# Editing a minibinder against a CENP-V/GFA domain protein

The target is a CENP-V/GFA domain-containing protein from Aspergillaceae, with this sequence: MPTLTGSCLCRSIEYRLRLASIDDARASLCHCRNCKKAFGTNYGLTAKVPKDTFNLTKGLPKEHVADNGSGAVIHREFCQNCGSFILEYGDAAKEHFRYICVGSLDDPEALLPKGEFFCKSRANWLPEIPSMFSMLISWGGGGFRNL

The starting design is a 94-residue minibinder: MKYKLYFPDGDVAILPVEPNELKKLEEDEDFRDAAADVIKSMIAMGDPELREKLKGRKLELYLERDEDGEPKRVRVYLGDDEYLDIEVRRVKEN

Folding the sequences together gives this model.
Amino acid sequence: MPTLTGSCLCRSIEYRLRLASIDDARASLCHCRNCKKAFGTNYGLTAKVPKDTFNLTKGLPKEHVADNGSGAVIHREFCQNCGSFILEYGDAAKEHFRYICVGSLDDPEALLPKGEFFCKSRANWLPEIPSMFSMLISWGGGGFRNL
Amino acid sequence: MKYKLYFPDGDVAILPVEPNELKKLEEDEDFRDAAADVIKSMIAMGDPELREKLKGRKLELYLERDEDGEPKRVRVYLGDDEYLDIEVRRVKEN
């Protein structure tokens, strides 16, 4: 049973993900304006996990709640001490899923992106990010690094 | 499996879909509601008129399949017999 750990920058907040399978965590990029603002970079990157797999092991994040411009209410949780963004979720998902900020994982490459949202707003300098798992399955062993 | 969703404003989402997740969309209301909220964000963010139209409403979606049973379209009902369509195409894996 895969176990991942993460924290904010100052480590006042620490958490654990206990996954039945690594496939239960779906990482995706998001290029919407709100993700760019919330992450402070040209895209968001979160891993969707079942709610019950996420457990705080230290500290409590502070929460910001707002309409994302669509009528959907989004909760964003961050460290009050250092500002690190930890997770988000919408009201429709609040009982079922959490979206973990991938950069808060202790191993930031533990979860490869498999999806992408708001692709029209992808920054011009950012190349398309291939799905490593999908490429391996598609080629049946034909090579991960094909172009 | 991976699908591209083409939105009416020209935006695109790329989604990995496991075989059991299509079943969950049909059988699991909570999974379906979370997916609908993502779609609501894609169609209404930055569109004040559509945001007001959908405010406080659970998004009503209809998944249309082609003759082979593959997802082809998601229709989003806006009320008053109005709708918009999200075209769905399967991405061929290289």

The binder's second strand pairs with the target's backbone around Glu116 to Cys119. Its second helix lies across the target's Phe117 and Phe118, reaching Phe97 and the loop from Asp67 to Ser70. The structures and binding effects described here may be plausible, but all are computed and none is measured.

Each round edits the current lead, initially the starting design, and is compared with it. Edited residues belong to the binder, and their contact partners to the target.

## The first two strands

Problem: In round 1, what follows from changing proline 16 to leucine?

Solution: Predicted affinity increases, and Leu16 joins the current lead. Proline rests against Arg26 and Lys114. Leucine forms backbone hydrogen bonds with both and reaches Ile129, Ser131 and Met132, while the binder's Lys2 engages Glu128 and Ile129. Leucine probably helps by supplying the backbone NH that proline lacks, along with a longer hydrophobic side chain.

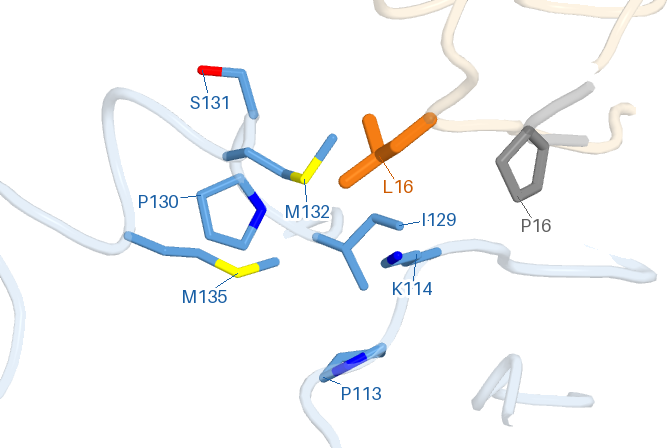
Proline 16 (gray) to leucine (orange), with target residues including Lys114, Ile129 and Met132 in blue. Each close-up shows one of several predicted models, with close polar atoms joined by dashes; the text goes by what most predictions agree on, which may be fewer bonds.

Problem: How does lysine 2 to proline fare in round 2?

Solution: The calculation strongly disfavors it and finds no reliable binding arrangement. Lys2, on the first strand, makes a salt bridge with Glu128 and a hydrogen bond to the Ile129 backbone. Proline can supply neither and may also distort the strand.

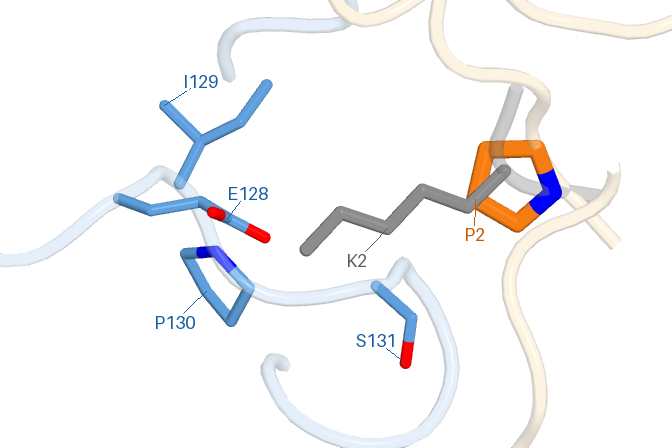
Lysine 2 to proline, overlaid on the earlier pose near Glu128 and Ile129.

## Across the helix and sheet

Problem: Round 3 changes aspartate 30 to asparagine, serine 41 to tyrosine and alanine 44 to valine. What happens?

Solution: The design is predicted to bind more tightly, and all three second-helix edits carry forward. Ser41 only grazes the target, whereas Tyr41 lies against Cys32, Asn68, Ser70 and Phe118 and hydrogen-bonds to the target's Asn34. Positions 30 and 44 keep their respective partners, Phe97 and Ser70. A ring filling spare space is a plausible explanation, but this round cannot apportion credit.

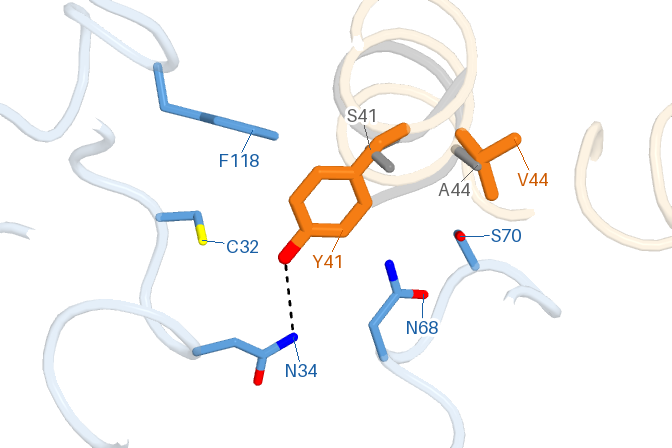
Serine 41 to tyrosine and alanine 44 to valine, beside the target's Cys32, Asn34, Asn68, Ser70 and Phe118.

Problem: What does round 4 yield with leucine 15 to tyrosine, leucine 16 to tryptophan and methionine 42 to leucine?

Solution: Predicted affinity decreases sharply, leaving no trustworthy model of the complex. In the current lead, Leu15 and Met42 both touch Phe117, and Leu16 sits against Ile129. Larger rings could crowd the strand, or branched leucine could fit worse than flexible methionine; the effects cannot be separated.

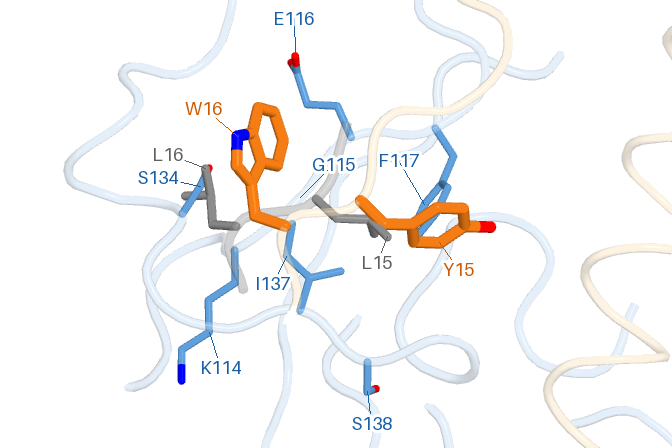
Leucine 15 to tyrosine and leucine 16 to tryptophan, near Lys114 through Phe117.

Problem: Does leucine 61 to isoleucine matter in round 5?

Solution: Predicted affinity is essentially unchanged, so Leu61 stays. Neither side chain at this third-strand position touches the target consistently, and their similar size and chemistry probably suit the fold equally.

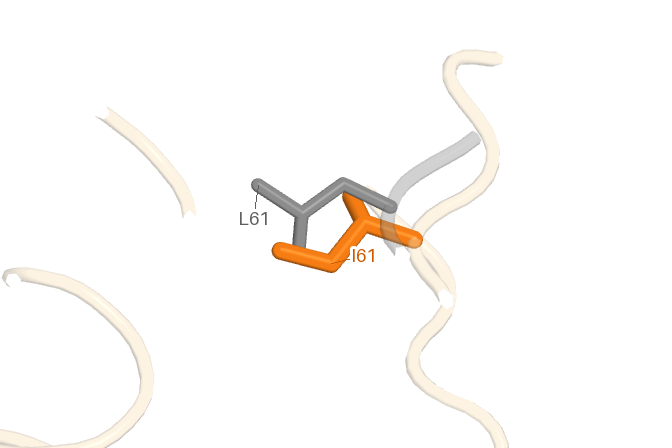
Leucine 61 to isoleucine, with no target residue close enough to draw.

Problem: Where does isoleucine 14 to methionine take the design in round 6?

Solution: It is predicted to bind far more weakly. Ile14 pairs with the Glu116 backbone and nestles against Cys119, Glu128 and Ile129. Met14 gives up all of this and touches Phe117 instead. Isoleucine's branching near the backbone favors strands and may hold the pairing in place better.

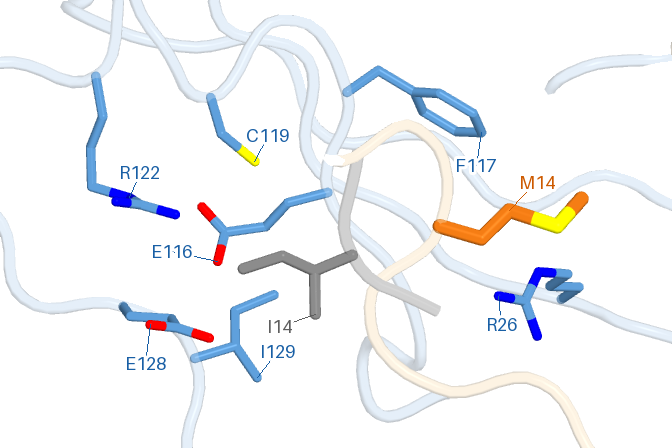
Isoleucine 14 to methionine, among Glu116, Phe117, Cys119, Glu128 and Ile129.

## The second helix, tail and strand

Problem: What is the effect of phenylalanine 31 to methionine in round 7?

Solution: The calculation favors it, and Met31 enters the current lead. Neither residue maintains contact with the target from this helix position. The binder's Glu21 gains a salt bridge with Lys114, perhaps through internal repacking, but direct contacts do not explain the gain.

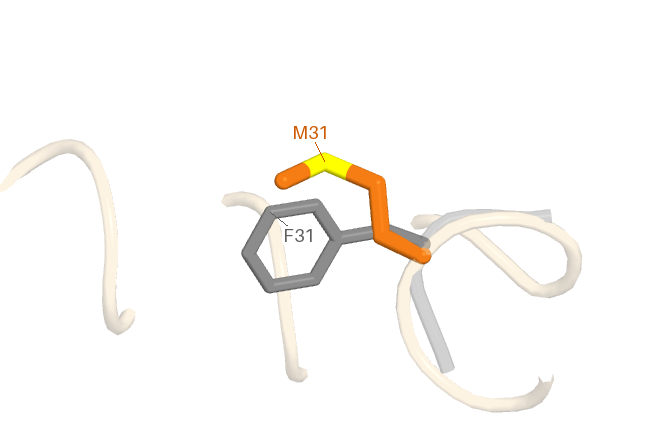
Phenylalanine 31 to methionine, with no target residue within drawing range.

Problem: Round 8 tries asparagine 30 to glutamine. With what result?

Solution: Predicted binding holds about level, and Asn30 remains. Both amides lie against His96 and Phe97. The longer glutamine adds a hydrogen bond to His96, which may be worth little if water can serve equally well.

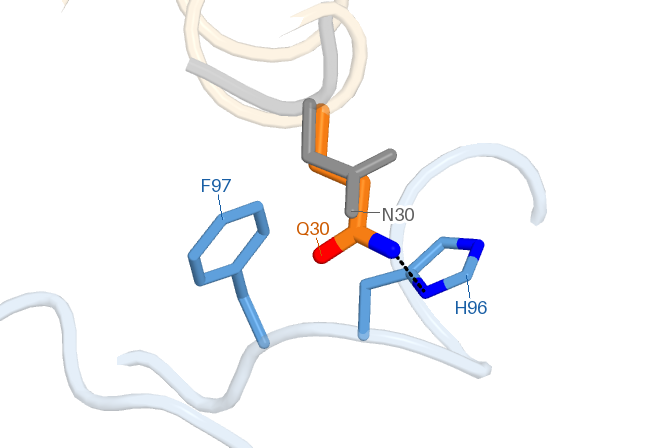
Asparagine 30 to glutamine, beside His96 and Phe97.

Problem: How does the calculation treat glutamate 93 to leucine in round 9?

Solution: It shows no real preference, so Glu93 stays. This tail residue trades contact with Phe133 for contact with Ser131. A probably mobile chain end may gain little from becoming hydrophobic.

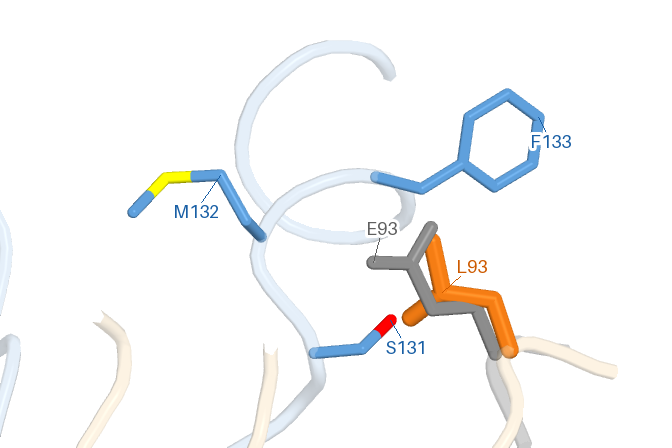
Glutamate 93 to leucine, near Ser131, Met132 and Phe133.

Problem: What comes of aspartate 11 to leucine, leucine 16 to tryptophan and glutamate 93 to tyrosine in round 10?

Solution: A large decrease in predicted affinity. Leu11 cannot make aspartate's hydrogen bonds to the Cys119 and Lys120 backbone. Trp16 keeps its backbone bonds but loses Ser131 and Met132, and Tyr93 has no lasting partner. Both designs containing Trp16 fare poorly, though it is never tested alone, and losing Asp11 could matter as much.

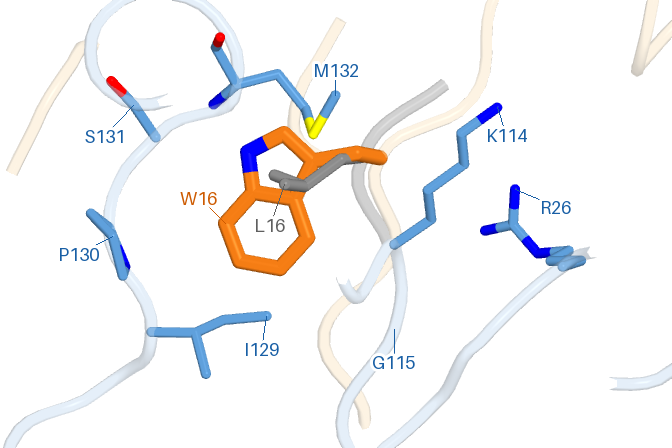
Leucine 16 to tryptophan, near Arg26, Lys114, Ile129 and Met132.

Problem: What if round 11 returns asparagine 30 to aspartate?

Solution: Predicted affinity scarcely moves, and Asn30 is kept. Aspartate hydrogen-bonds to His96 but leaves Phe97. This tolerance suggests that the gain in round 3 comes mainly from Tyr41, Val44 or both.

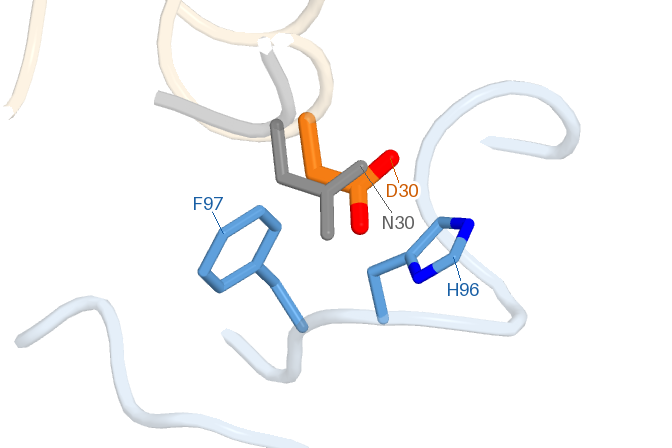
Asparagine 30 to aspartate, next to His96 and Phe97.

## Along the pairing strand

Problem: How do alanine 13 to leucine, isoleucine 14 to lysine and leucine 16 to lysine perform in round 12?

Solution: Together they are predicted to bind more weakly. Leu13 still touches Phe117. Lys14 forms salt bridges with Glu116 and Glu128 but approaches the positive Arg122. Both new lysines lose Ile129, and the binder's Lys2 loses Glu128. Backbone pairing persists at 14 and 16, so the cost may come from trading hydrophobic contact for charge.

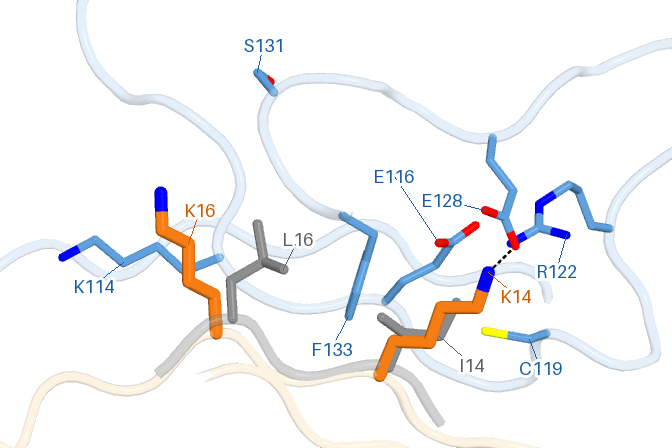
Isoleucine 14 to lysine and leucine 16 to lysine, with Lys114, Glu116, Arg122 and Glu128.

Problem: Round 13 combines lysine 4 to histidine, alanine 13 to serine and glutamate 21 to valine. What is the verdict?

Solution: The set is heavily disfavored by the calculation, and its placement on the target is uncertain. It removes the charges that link Lys4 to Glu128 and first-helix Glu21 to Arg26 and Lys114. It also puts a hydroxyl where Ala13 meets Phe117. Any of these could contribute.

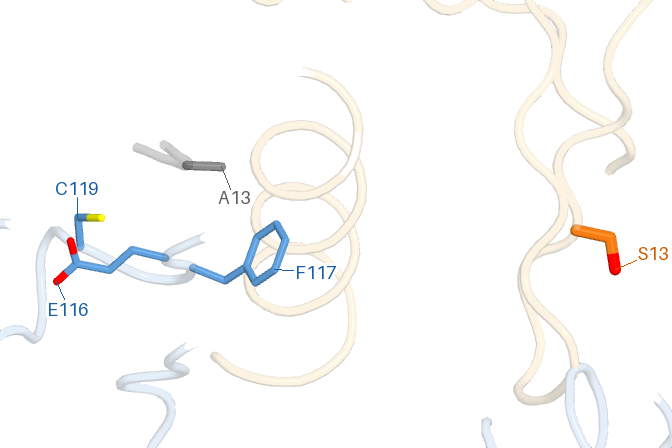
Alanine 13 to serine, superimposed on the earlier pose by Glu116, Phe117 and Cys119.

Problem: What does glycine 10 to alanine do in round 14?

Solution: Predicted affinity decreases steeply, and no dependable complex emerges. Gly10 merely brushes Lys120, so contacts explain little. It lies where the second strand leaves a loop and may need backbone angles that alanine adopts poorly.

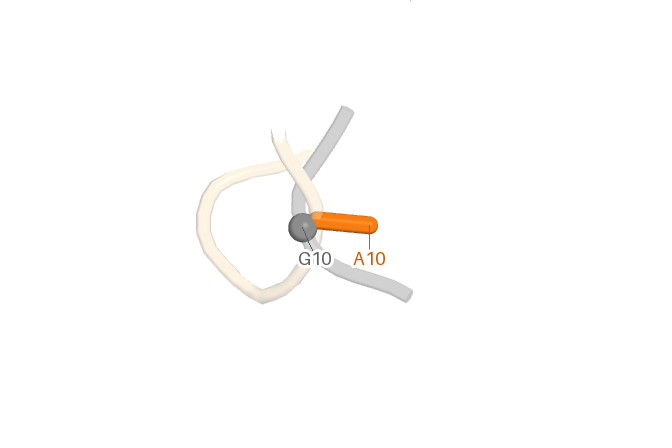
Glycine 10 to alanine, overlaid on the earlier pose, with no target residue near enough to show.

Problem: In round 15, how does alanine 13 to serine fare alone?

Solution: Much weaker binding is predicted. Serine loses alanine's contact with Phe117 and only skims Cys119. The binder shifts, and its Lys2 releases Glu128 and Ile129. A polar hydroxyl probably suits this aromatic surface poorly, and this edit could suffice to explain round 13.

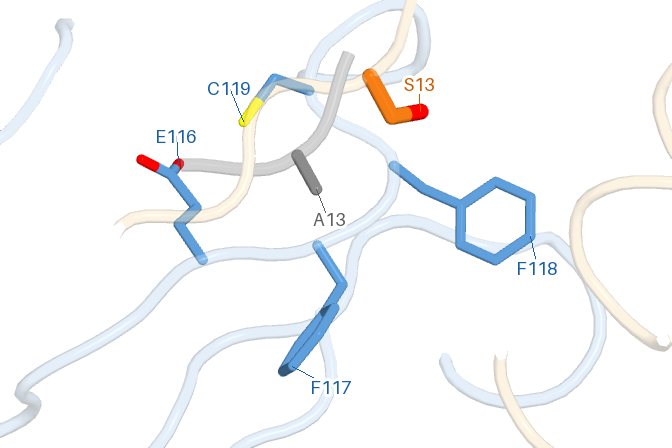
Alanine 13 to serine, beside Glu116 through Cys119.

Problem: What results from leucine 16 to isoleucine in round 16?

Solution: The calculation rates the two about equally, and Leu16 stays. Isoleucine loses Met132 but preserves the backbone bonds and contacts with Lys114, Ile129 and Ser131. Either medium-sized aliphatic residue appears to fit.

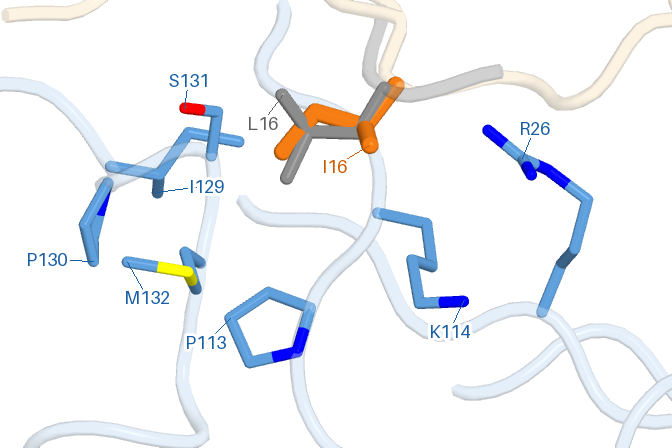
Leucine 16 to isoleucine, among Arg26, Lys114, Ile129, Ser131 and Met132.

## What the target wants

The best design comes from round 7 and carries Leu16, Asn30, Met31, Tyr41 and Val44. It is predicted to bind far more tightly than the start, through a confidently modelled interface. Its sequence is: MKYKLYFPDGDVAILLVEPNELKKLEEDENMRDAAADVIKYMIVMGDPELREKLKGRKLELYLERDEDGEPKRVRVYLGDDEYLDIEVRRVKEN

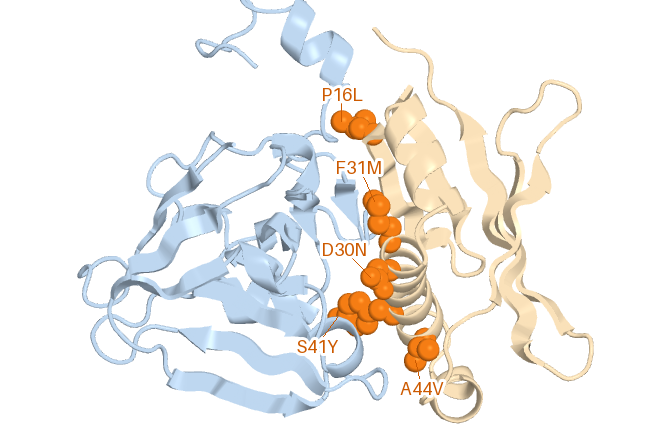
The final complex, with the target pale blue, the binder pale orange and side chains that differ from the start as orange spheres.

The predictions favor a binder strand paired with the target's backbone from Lys114 to Cys119. It does best with nonpolar alanine at 13 against Phe117, isoleucine at 14, and leucine or isoleucine at 16 against Ile129. Gly10 precedes Asp11, which accepts hydrogen bonds from the target's backbone.

On the helix, the favored design places Tyr41 and Met42 against Phe118 and Val44 against Ser70, with Met31 apparently helping indirectly. Around the edges, it keeps Lys2 and Lys4 opposite Glu128, and Glu21 opposite Arg26 and Lys114. Binder positions 30, 61 and 93 tolerate the single edits tried.

The predictions argue against proline at 2 or 16, alanine at 10, serine at 13 and methionine at 14. Less certainly, since these appear only in combinations, they discourage large rings at 15 and 16 and lysines at 14 and 16.